Student: Let me start with the surface. The target is a CAP domain-containing protein from Rhodobacterales, and the binder is an 84-residue minibinder. Which part of the target does it cover? Here are the two sequences I have.

Target sequence: MRLTKSIVALALGSAILAGCNNTGSAPGPEEVRASVSVAPRAELVAAAIVNAQRKRMGLAELEYAPQVSGIARLFASEVSNQTSLSHQSASGAGPGDRLAAGGVQACTFAENIARGQTSPEDVVQSWMASPPHRANILNSRATQYGLGYDPEGQAWVLLLVKPC

Starting binder: QSEEILEEILEFITKNPSAVEAMIEELKEEVENSNSEKAKELADKLEELFEEGKSSGEFSEEWYKRFEKILDALEKAIAKIQRR

Tutor: It covers a mostly helical patch. Target residues Pro40 to Ala52 form the middle, with Leu44, Val45, Ala47 and Ala48 giving it a greasy floor, and Tyr145 close by. Around that lie charged residues: Arg41, Lys55, Arg56 and Arg73 are positive, while Glu61 and Glu121 are negative. Two loops, Val36-Ser37 and Glu61-Tyr64, complete the edge. The binder's helix 1 lies over the floor with Phe12, its helix 2 meets Pro40 and Tyr64, and its helix 4 lines up acids against Arg41. Everything here, structures and outcomes alike, is computed; nobody has measured whether these designs bind.

Student: Take the first mutant, F12G with L71M, on binder helices 1 and 4. What consequence do the swaps have for binding?

Tutor: Binding is predicted to become weaker, so the starting design stays the baseline. Phe12 packs on target Leu44, Ala47, Ala48 and Tyr145; Gly12 has no side chain to do so, and its contacts vanish. Met71 still packs on Arg41 and adds Pro40. The lost aromatic ring is the likelier cause, though the swaps are tested together.

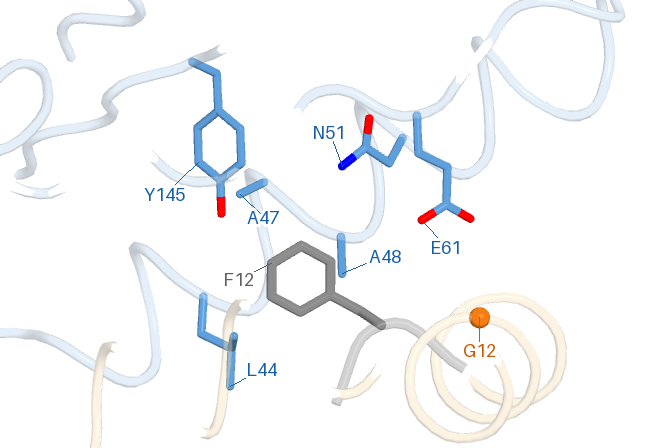
Close-up of F12G, with the old side chain in gray, the new one in orange and target residues including Leu44, Ala47, Ala48 and Tyr145 in blue. Throughout, dashed lines are the polar contacts of just the one model drawn; only those that persist from model to model count as bonds in the text.

Student: Next come A19G and L27F, both on binder helix 2. Is this mutant a stronger binder than the baseline?

Tutor: No, it is predicted to be weaker, and the baseline stands. Ala19 packs on target Tyr64, while Gly19 only grazes it. Phe27 keeps Leu27's contact with Pro40 and adds Ser37, but the neighboring Met23 lets go of Pro40, and Glu4 loses its salt bridge with Arg56. Glycine also tends to loosen a helix, which may contribute; the pair can't be separated here.

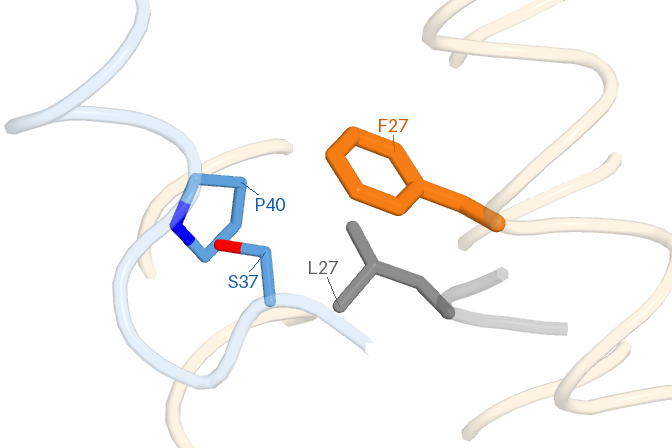
Close-up of L27F, with target residues Ser37 and Pro40.

Student: Now E30M on helix 2 and E68P on helix 4. How does that mutant fare?

Tutor: It fares worse than the baseline by prediction, and isn't carried forward. Met30 packs on target Val36, which Glu30 hardly reaches. At the other site, Glu68 packs on Arg41 and forms a salt bridge with it, and Pro68 gives up nearly all of that. Proline also fits poorly inside a helix, so E68P is the more suspect swap, but that is an inference from a pair.

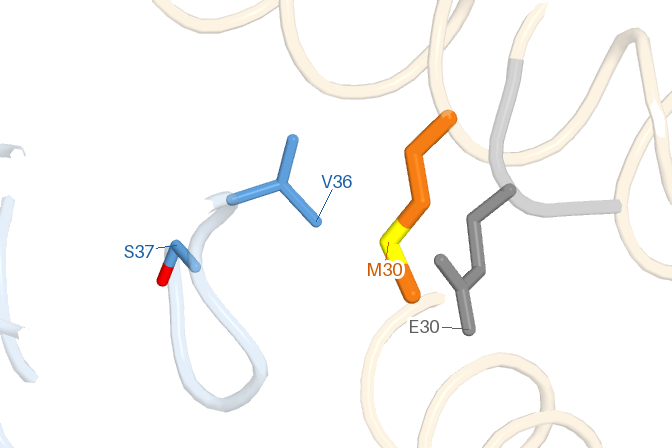
Close-up of E30M, with target residues Val36 and Ser37.

Student: What about F12P together with Y64M? I mean the binder's own Tyr64, on helix 4, not the target's.

Tutor: Binding is predicted to be much reduced, and the baseline is kept. The model can't place this mutant reliably, so its new contacts can't be read. Before the swaps, Phe12 fills the greasy floor and the binder's Tyr64 only brushes Arg41 and Val45. Proline in the middle of helix 1 probably disturbs the helix as well as removing the ring.

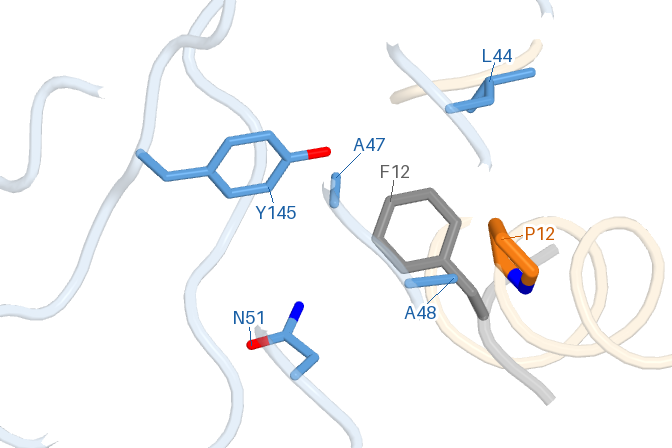
Close-up of F12P, with target residues including Leu44, Ala47, Ala48 and Tyr145.

Student: Q1M changes the loose first residue of the binder. What consequence does it have for binding?

Tutor: Binding is predicted to become stronger, and this mutant is the new baseline. The contacts don't really say why. Gln1 has no lasting contact with the target, and Met1 has only a marginal one with Glu121. Elsewhere, Asp72 now packs on Arg41 besides its salt bridge there.

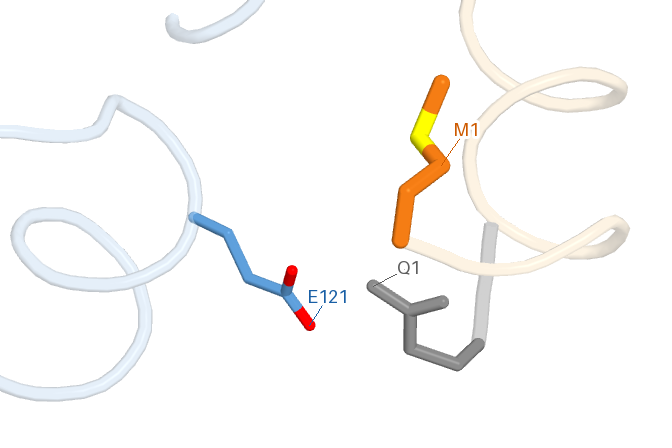
Close-up of Q1M, the old binder laid onto the new pose, with target residue Glu121.

Student: On top of Q1M, try E4I on helix 1 and A19E on helix 2. Is this a stronger binder than the baseline?

Tutor: No, it is predicted to be far weaker, so Q1M remains the baseline. Glu4 forms a salt bridge with target Arg56; Ile4 carries no charge and scarcely touches it. Glu19 still packs on Tyr64, as Ala19 does, but Lys15 loses its salt bridge with Glu61. Losing the charge pairing at position 4 plausibly hurts, though A19E may share the blame.

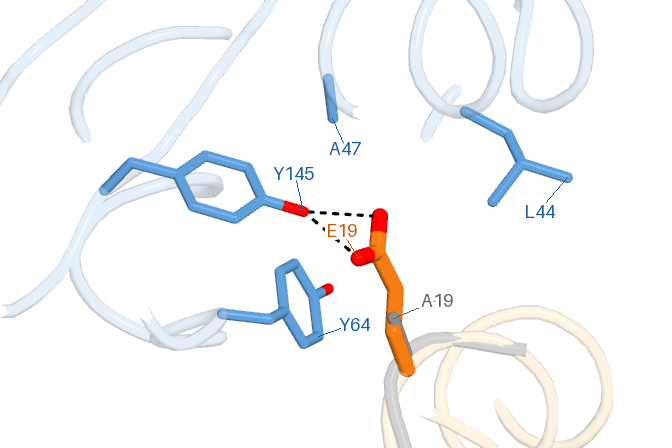
Close-up of A19E, with target residues including Tyr64 and Leu44.

Student: N16A sits in the loop between helices 1 and 2, and E68Y on helix 4. How does the pair fare?

Tutor: Much worse than the baseline, according to the prediction, and it is set aside. Asn16 lightly touches the target's Glu61-Tyr64 loop and Asn51; Ala16 is too short to keep any of that. Tyr68 still packs on Arg41 but can't form Glu68's salt bridge. Glu75 picks up a salt bridge with Arg41, which evidently doesn't make up for the rest, and Phe12 loses Tyr145. Which swap matters more is open.

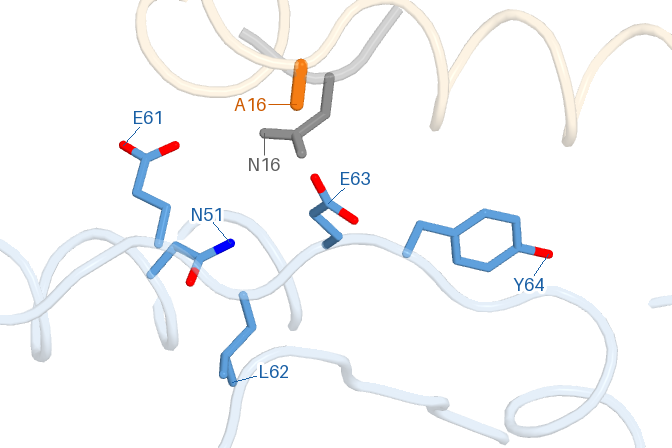
Close-up of N16A, with target residues Asn51, Glu61, Leu62, Glu63 and Tyr64.

Student: E26D on helix 2 keeps the charge and shortens the side chain. Is binding gained or reduced?

Tutor: Neither; it's predicted to be about unchanged, so the baseline stays put. Glu26 packs on Val36 and has a salt bridge with Arg73, while Asp26 merely skims both. Glu30 takes over the packing on Val36, which may offset part of the loss.

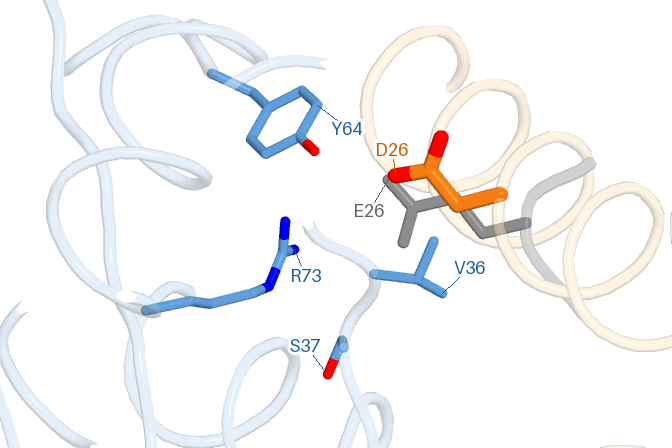
Close-up of E26D, with target residues Val36, Ser37, Tyr64 and Arg73.

Student: Back to the loop with N16Q, plus R83A near the binder's far end. What do these swaps do to binding?

Tutor: They are predicted to strengthen it, and the mutant becomes the baseline. Gln16 packs on target Glu61, hydrogen-bonds to it, and also hydrogen-bonds to the backbone of Leu62 and Tyr64. Asn16 has only faint contacts there, so the extra length probably helps. Residue 83 touches nothing in either form, yet its share can't be ruled out. Lys15 now packs on Glu61 but gives up their salt bridge.

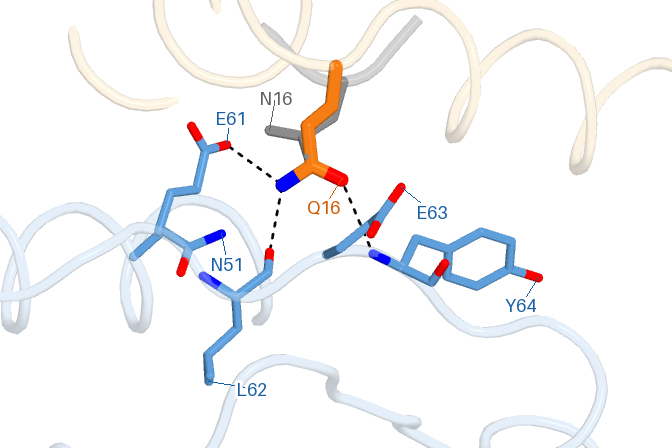
Close-up of N16Q, with target residues Asn51, Glu61, Leu62, Glu63 and Tyr64.

Student: A19E again, this time with D72S on helix 4. Is this mutant stronger than the new baseline?

Tutor: No, the prediction is much weaker, and the baseline holds. Ser72 loses Asp72's salt bridge with target Arg41 and barely meets it. Glu19 still packs on Tyr64, but the whole binder shifts: Glu8 trades its Arg56 salt bridge for one with Lys55, Ile5 leaves Glu121 and Ile9 leaves Val45. Losing a negative charge beside Arg41 likely costs something. A19E has now appeared in two poor mutants, never alone.

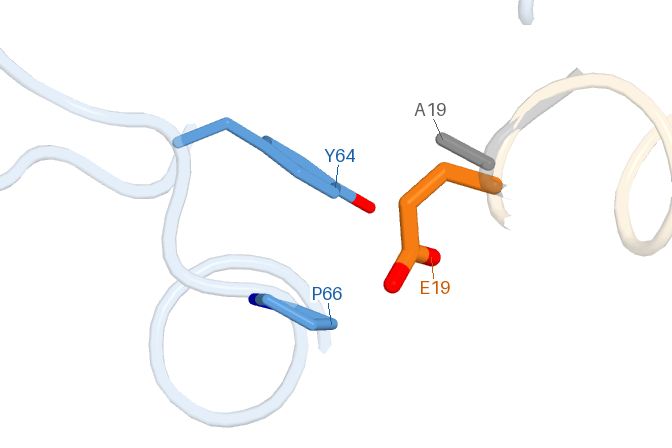
Close-up of A19E, the old binder laid onto the new pose, with target residues Tyr64 and Pro66.

Student: E26D also returns, now beside L27Y. How does this one fare?

Tutor: It is predicted to fare better, so it's the baseline from here on. Asp26 drops the salt bridge with target Arg73 and packs on Val36, Ser37 and Pro40 instead. Tyr27 packs on Pro40, as Leu27 does. Around them, Val20 reaches Leu44, Met23 adds Arg41, and Lys15 regains its salt bridge with Glu61. An aromatic ring often suits proline, and E26D alone is about neutral on an earlier baseline, which hints at L27Y or the combination.

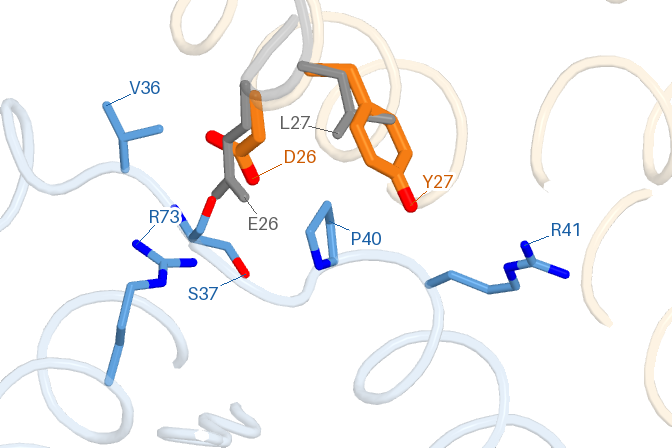
Close-up of E26D and L27Y, the old binder laid onto the new pose, with target residues Val36, Ser37, Pro40, Arg41 and Arg73.

Student: E3Q removes a charge on helix 1. Is binding gained or reduced?

Tutor: Neither, by prediction: it's about the same, and the baseline is unchanged. Residue 3 has no steady contact with the target as Glu or as Gln, so a neutral result is unsurprising.

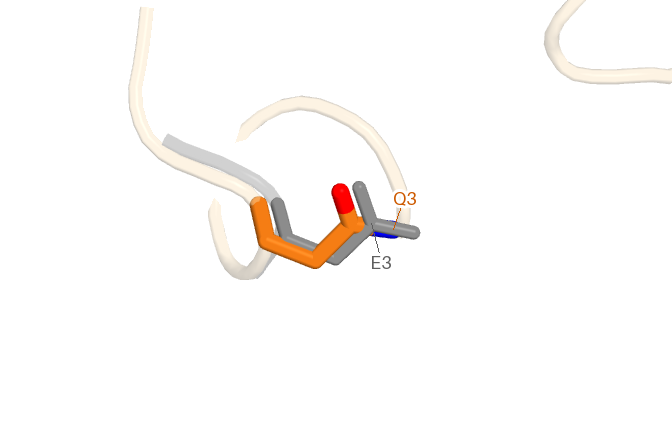
Close-up of E3Q, with no target residue near enough to be drawn.

Student: Next, S18K at the start of helix 2 and E75I on helix 4. What consequence do they have?

Tutor: Binding is predicted to become much weaker, and the baseline stays. Glu75 has a salt bridge with target Arg41; Ile75 can't form one and packs on Pro40 instead. Lys18 touches Tyr64 as faintly as Ser18 does. Helix 2 also loses contacts, with Val20 leaving Leu44 and Met23 leaving Arg41. The missing charge at 75 is a reasonable suspect, but this pair alone can't prove it.

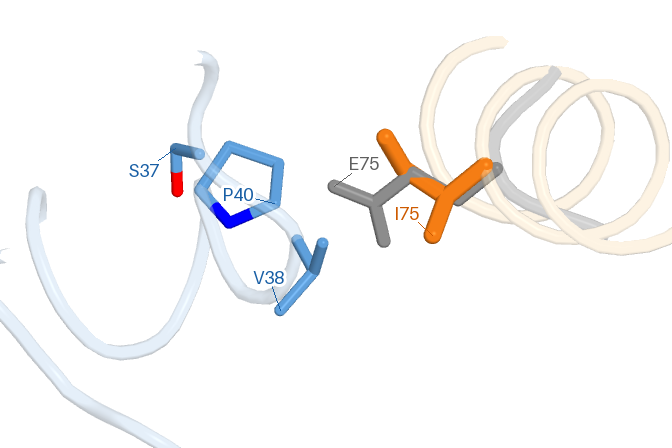
Close-up of E75I, the old binder laid onto the new pose, with target residues Ser37, Val38 and Pro40.

Student: Q16M in the loop and E68S on helix 4, then. Is that mutant a stronger binder?

Tutor: No, it's predicted to be roughly equivalent, so nothing is carried forward. Met16 gives up Gln16's hydrogen bonds to the backbone of target Leu62 and Tyr64, but packs on Glu63 and Tyr64. That exchange may balance out. Glu68 hardly touches Arg41 in this baseline, and Ser68 does no more.

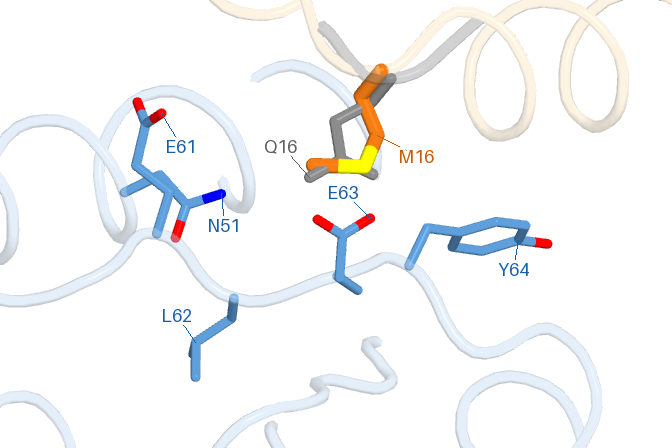
Close-up of Q16M, with target residues Asn51, Glu61, Leu62, Glu63 and Tyr64.

Student: Can we see E75I by itself? How does it fare against the baseline?

Tutor: Worse, the prediction says, and the baseline remains. So this swap is harmful without S18K, though the drop is smaller than for the pair. Again Ile75 swaps the Arg41 salt bridge for packing on Pro40, and Met23 and Val20 lose their hold on Leu44. Tyr27 gains Val36 and a hydrogen bond to the backbone of Ser37, evidently not enough to compensate. An acid seems to suit Arg41 better than a greasy side chain here.

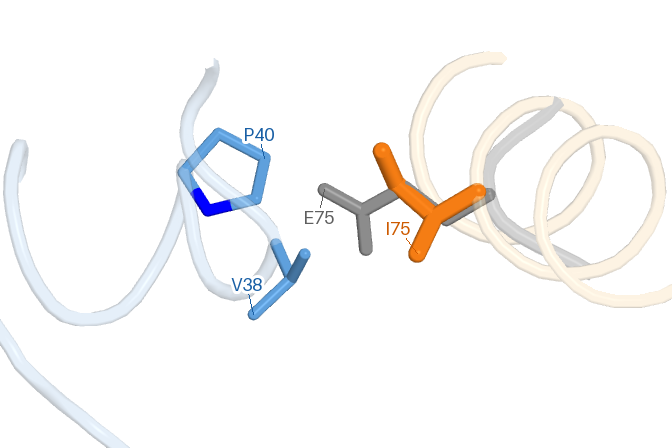
Close-up of E75I, the old binder laid onto the new pose, with target residues Val38 and Pro40.

Student: E8L and K15T both remove charge from helix 1. Is binding gained or reduced?

Tutor: Neither; the predicted binding is about the same, and the baseline is kept. Leu8 loses Glu8's salt bridge with target Arg56 but packs on Ile49 as well as Ala52. Thr15 replaces Lys15's salt bridge with Glu61 by a hydrogen bond. New contacts may be paying for old ones, though two opposing effects could also cancel.

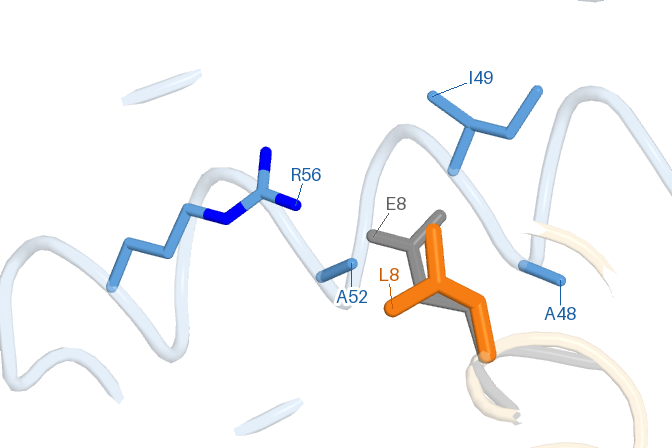
Close-up of E8L, with target residues Ala48, Ile49, Ala52 and Arg56.

Student: What do Y27T and E29S, both on helix 2, do to binding?

Tutor: They are predicted to weaken it, so the baseline stands. Tyr27 packs on target Pro40 and Glu29 on Val36; Thr27 and Ser29 are smaller and keep no steady contact. Glu30 covers Val36 in part, but Met23 loses Arg41 and Val20 loses Leu44. Lost bulk is the simplest reading, shared between the two swaps.

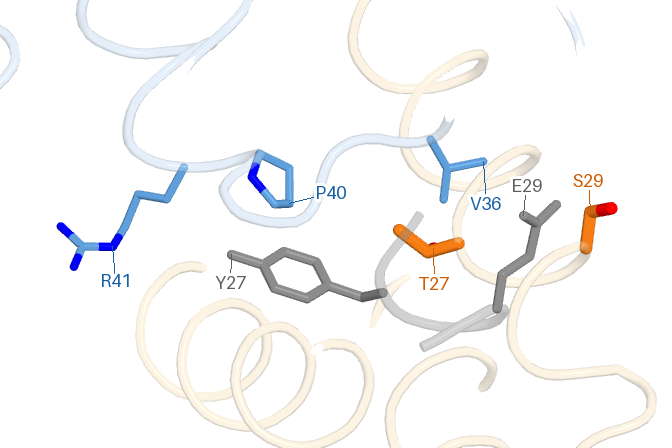
Close-up of Y27T and E29S, with target residues Val36, Pro40 and Arg41.

Student: And E11D on helix 1 with L71K on helix 4: stronger than the baseline, or not?

Tutor: Not stronger; it is predicted to be far weaker, and the baseline is retained. Asp11 keeps the salt bridge with target Lys55 but, being shorter, loses the packing on it. Lys71 still packs on Arg41, yet sets positive charge against positive charge. That repulsion is a likely contributor, though the pair isn't separated. Met23 also loses Arg41 and Leu44.

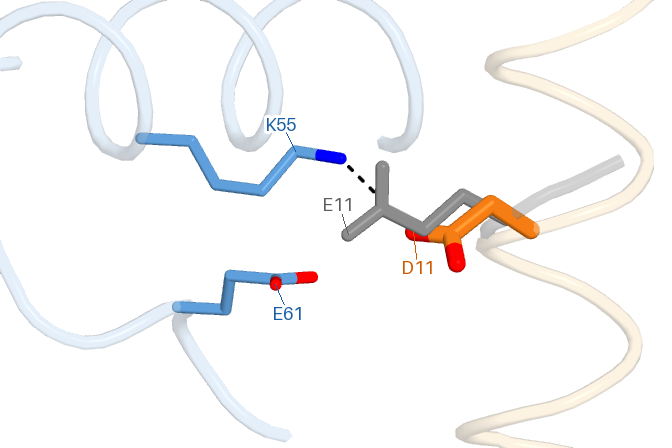
Close-up of E11D, with target residues Lys55 and Glu61.

Student: So which design comes out on top overall?

Tutor: The one carrying Q1M, N16Q, R83A, E26D and L27Y. It is predicted to bind far better than the starting design.

Final binder: MSEEILEEILEFITKQPSAVEAMIEDYKEEVENSNSEKAKELADKLEELFEEGKSSGEFSEEWYKRFEKILDALEKAIAKIQAR

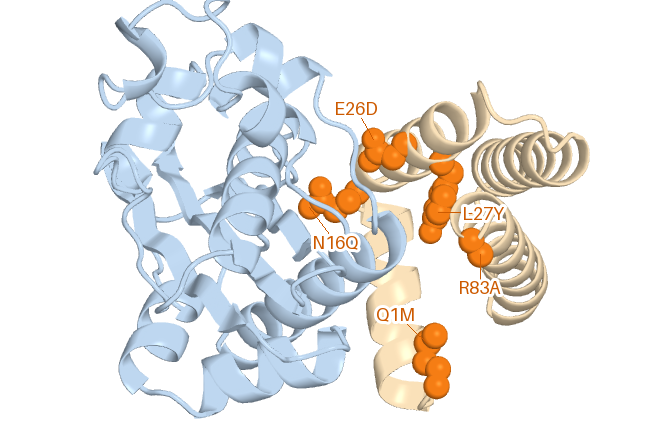
The whole final complex, with the target in pale blue, the binder in pale orange and the side chains that differ from the start as orange spheres.

Student: What does this target want from a binder, then?

Tutor: The predictions favor a large aromatic at binder position 12, over Leu44, Ala47, Ala48 and Tyr145; glycine and proline both do badly there, each alongside another swap. Against Arg41 they favor acids. Glu75 has the clearest support, since E75I hurts alone, and Asp72 probably matters too. Avoid a positive charge at 71. Position 68 looks more forgiving: serine is tolerated in the later baseline, while proline and tyrosine sit in poor pairs.

Near the Glu61-Tyr64 loop, position 16 wants length: Gln or Met, rather than Ala. Position 19, against Tyr64, is best left as alanine, as both Gly and Glu appear only in losing pairs. Facing Pro40, tyrosine at 27 looks good and threonine poor; phenylalanine was seen only beside A19G, so it's unsettled. Aspartate at 26 is acceptable.

On helix 1, keep Glu4 for Arg56 and Glu11 for Lys55, with the caution that both were tested only in pairs. Positions 8 and 15 accept a joint change, and position 3 seems free. Met1 helps for reasons the contacts don't show. Overall, the predictions favor filling the greasy floor, matching charges around it, and keeping helix-breaking residues out of the helices.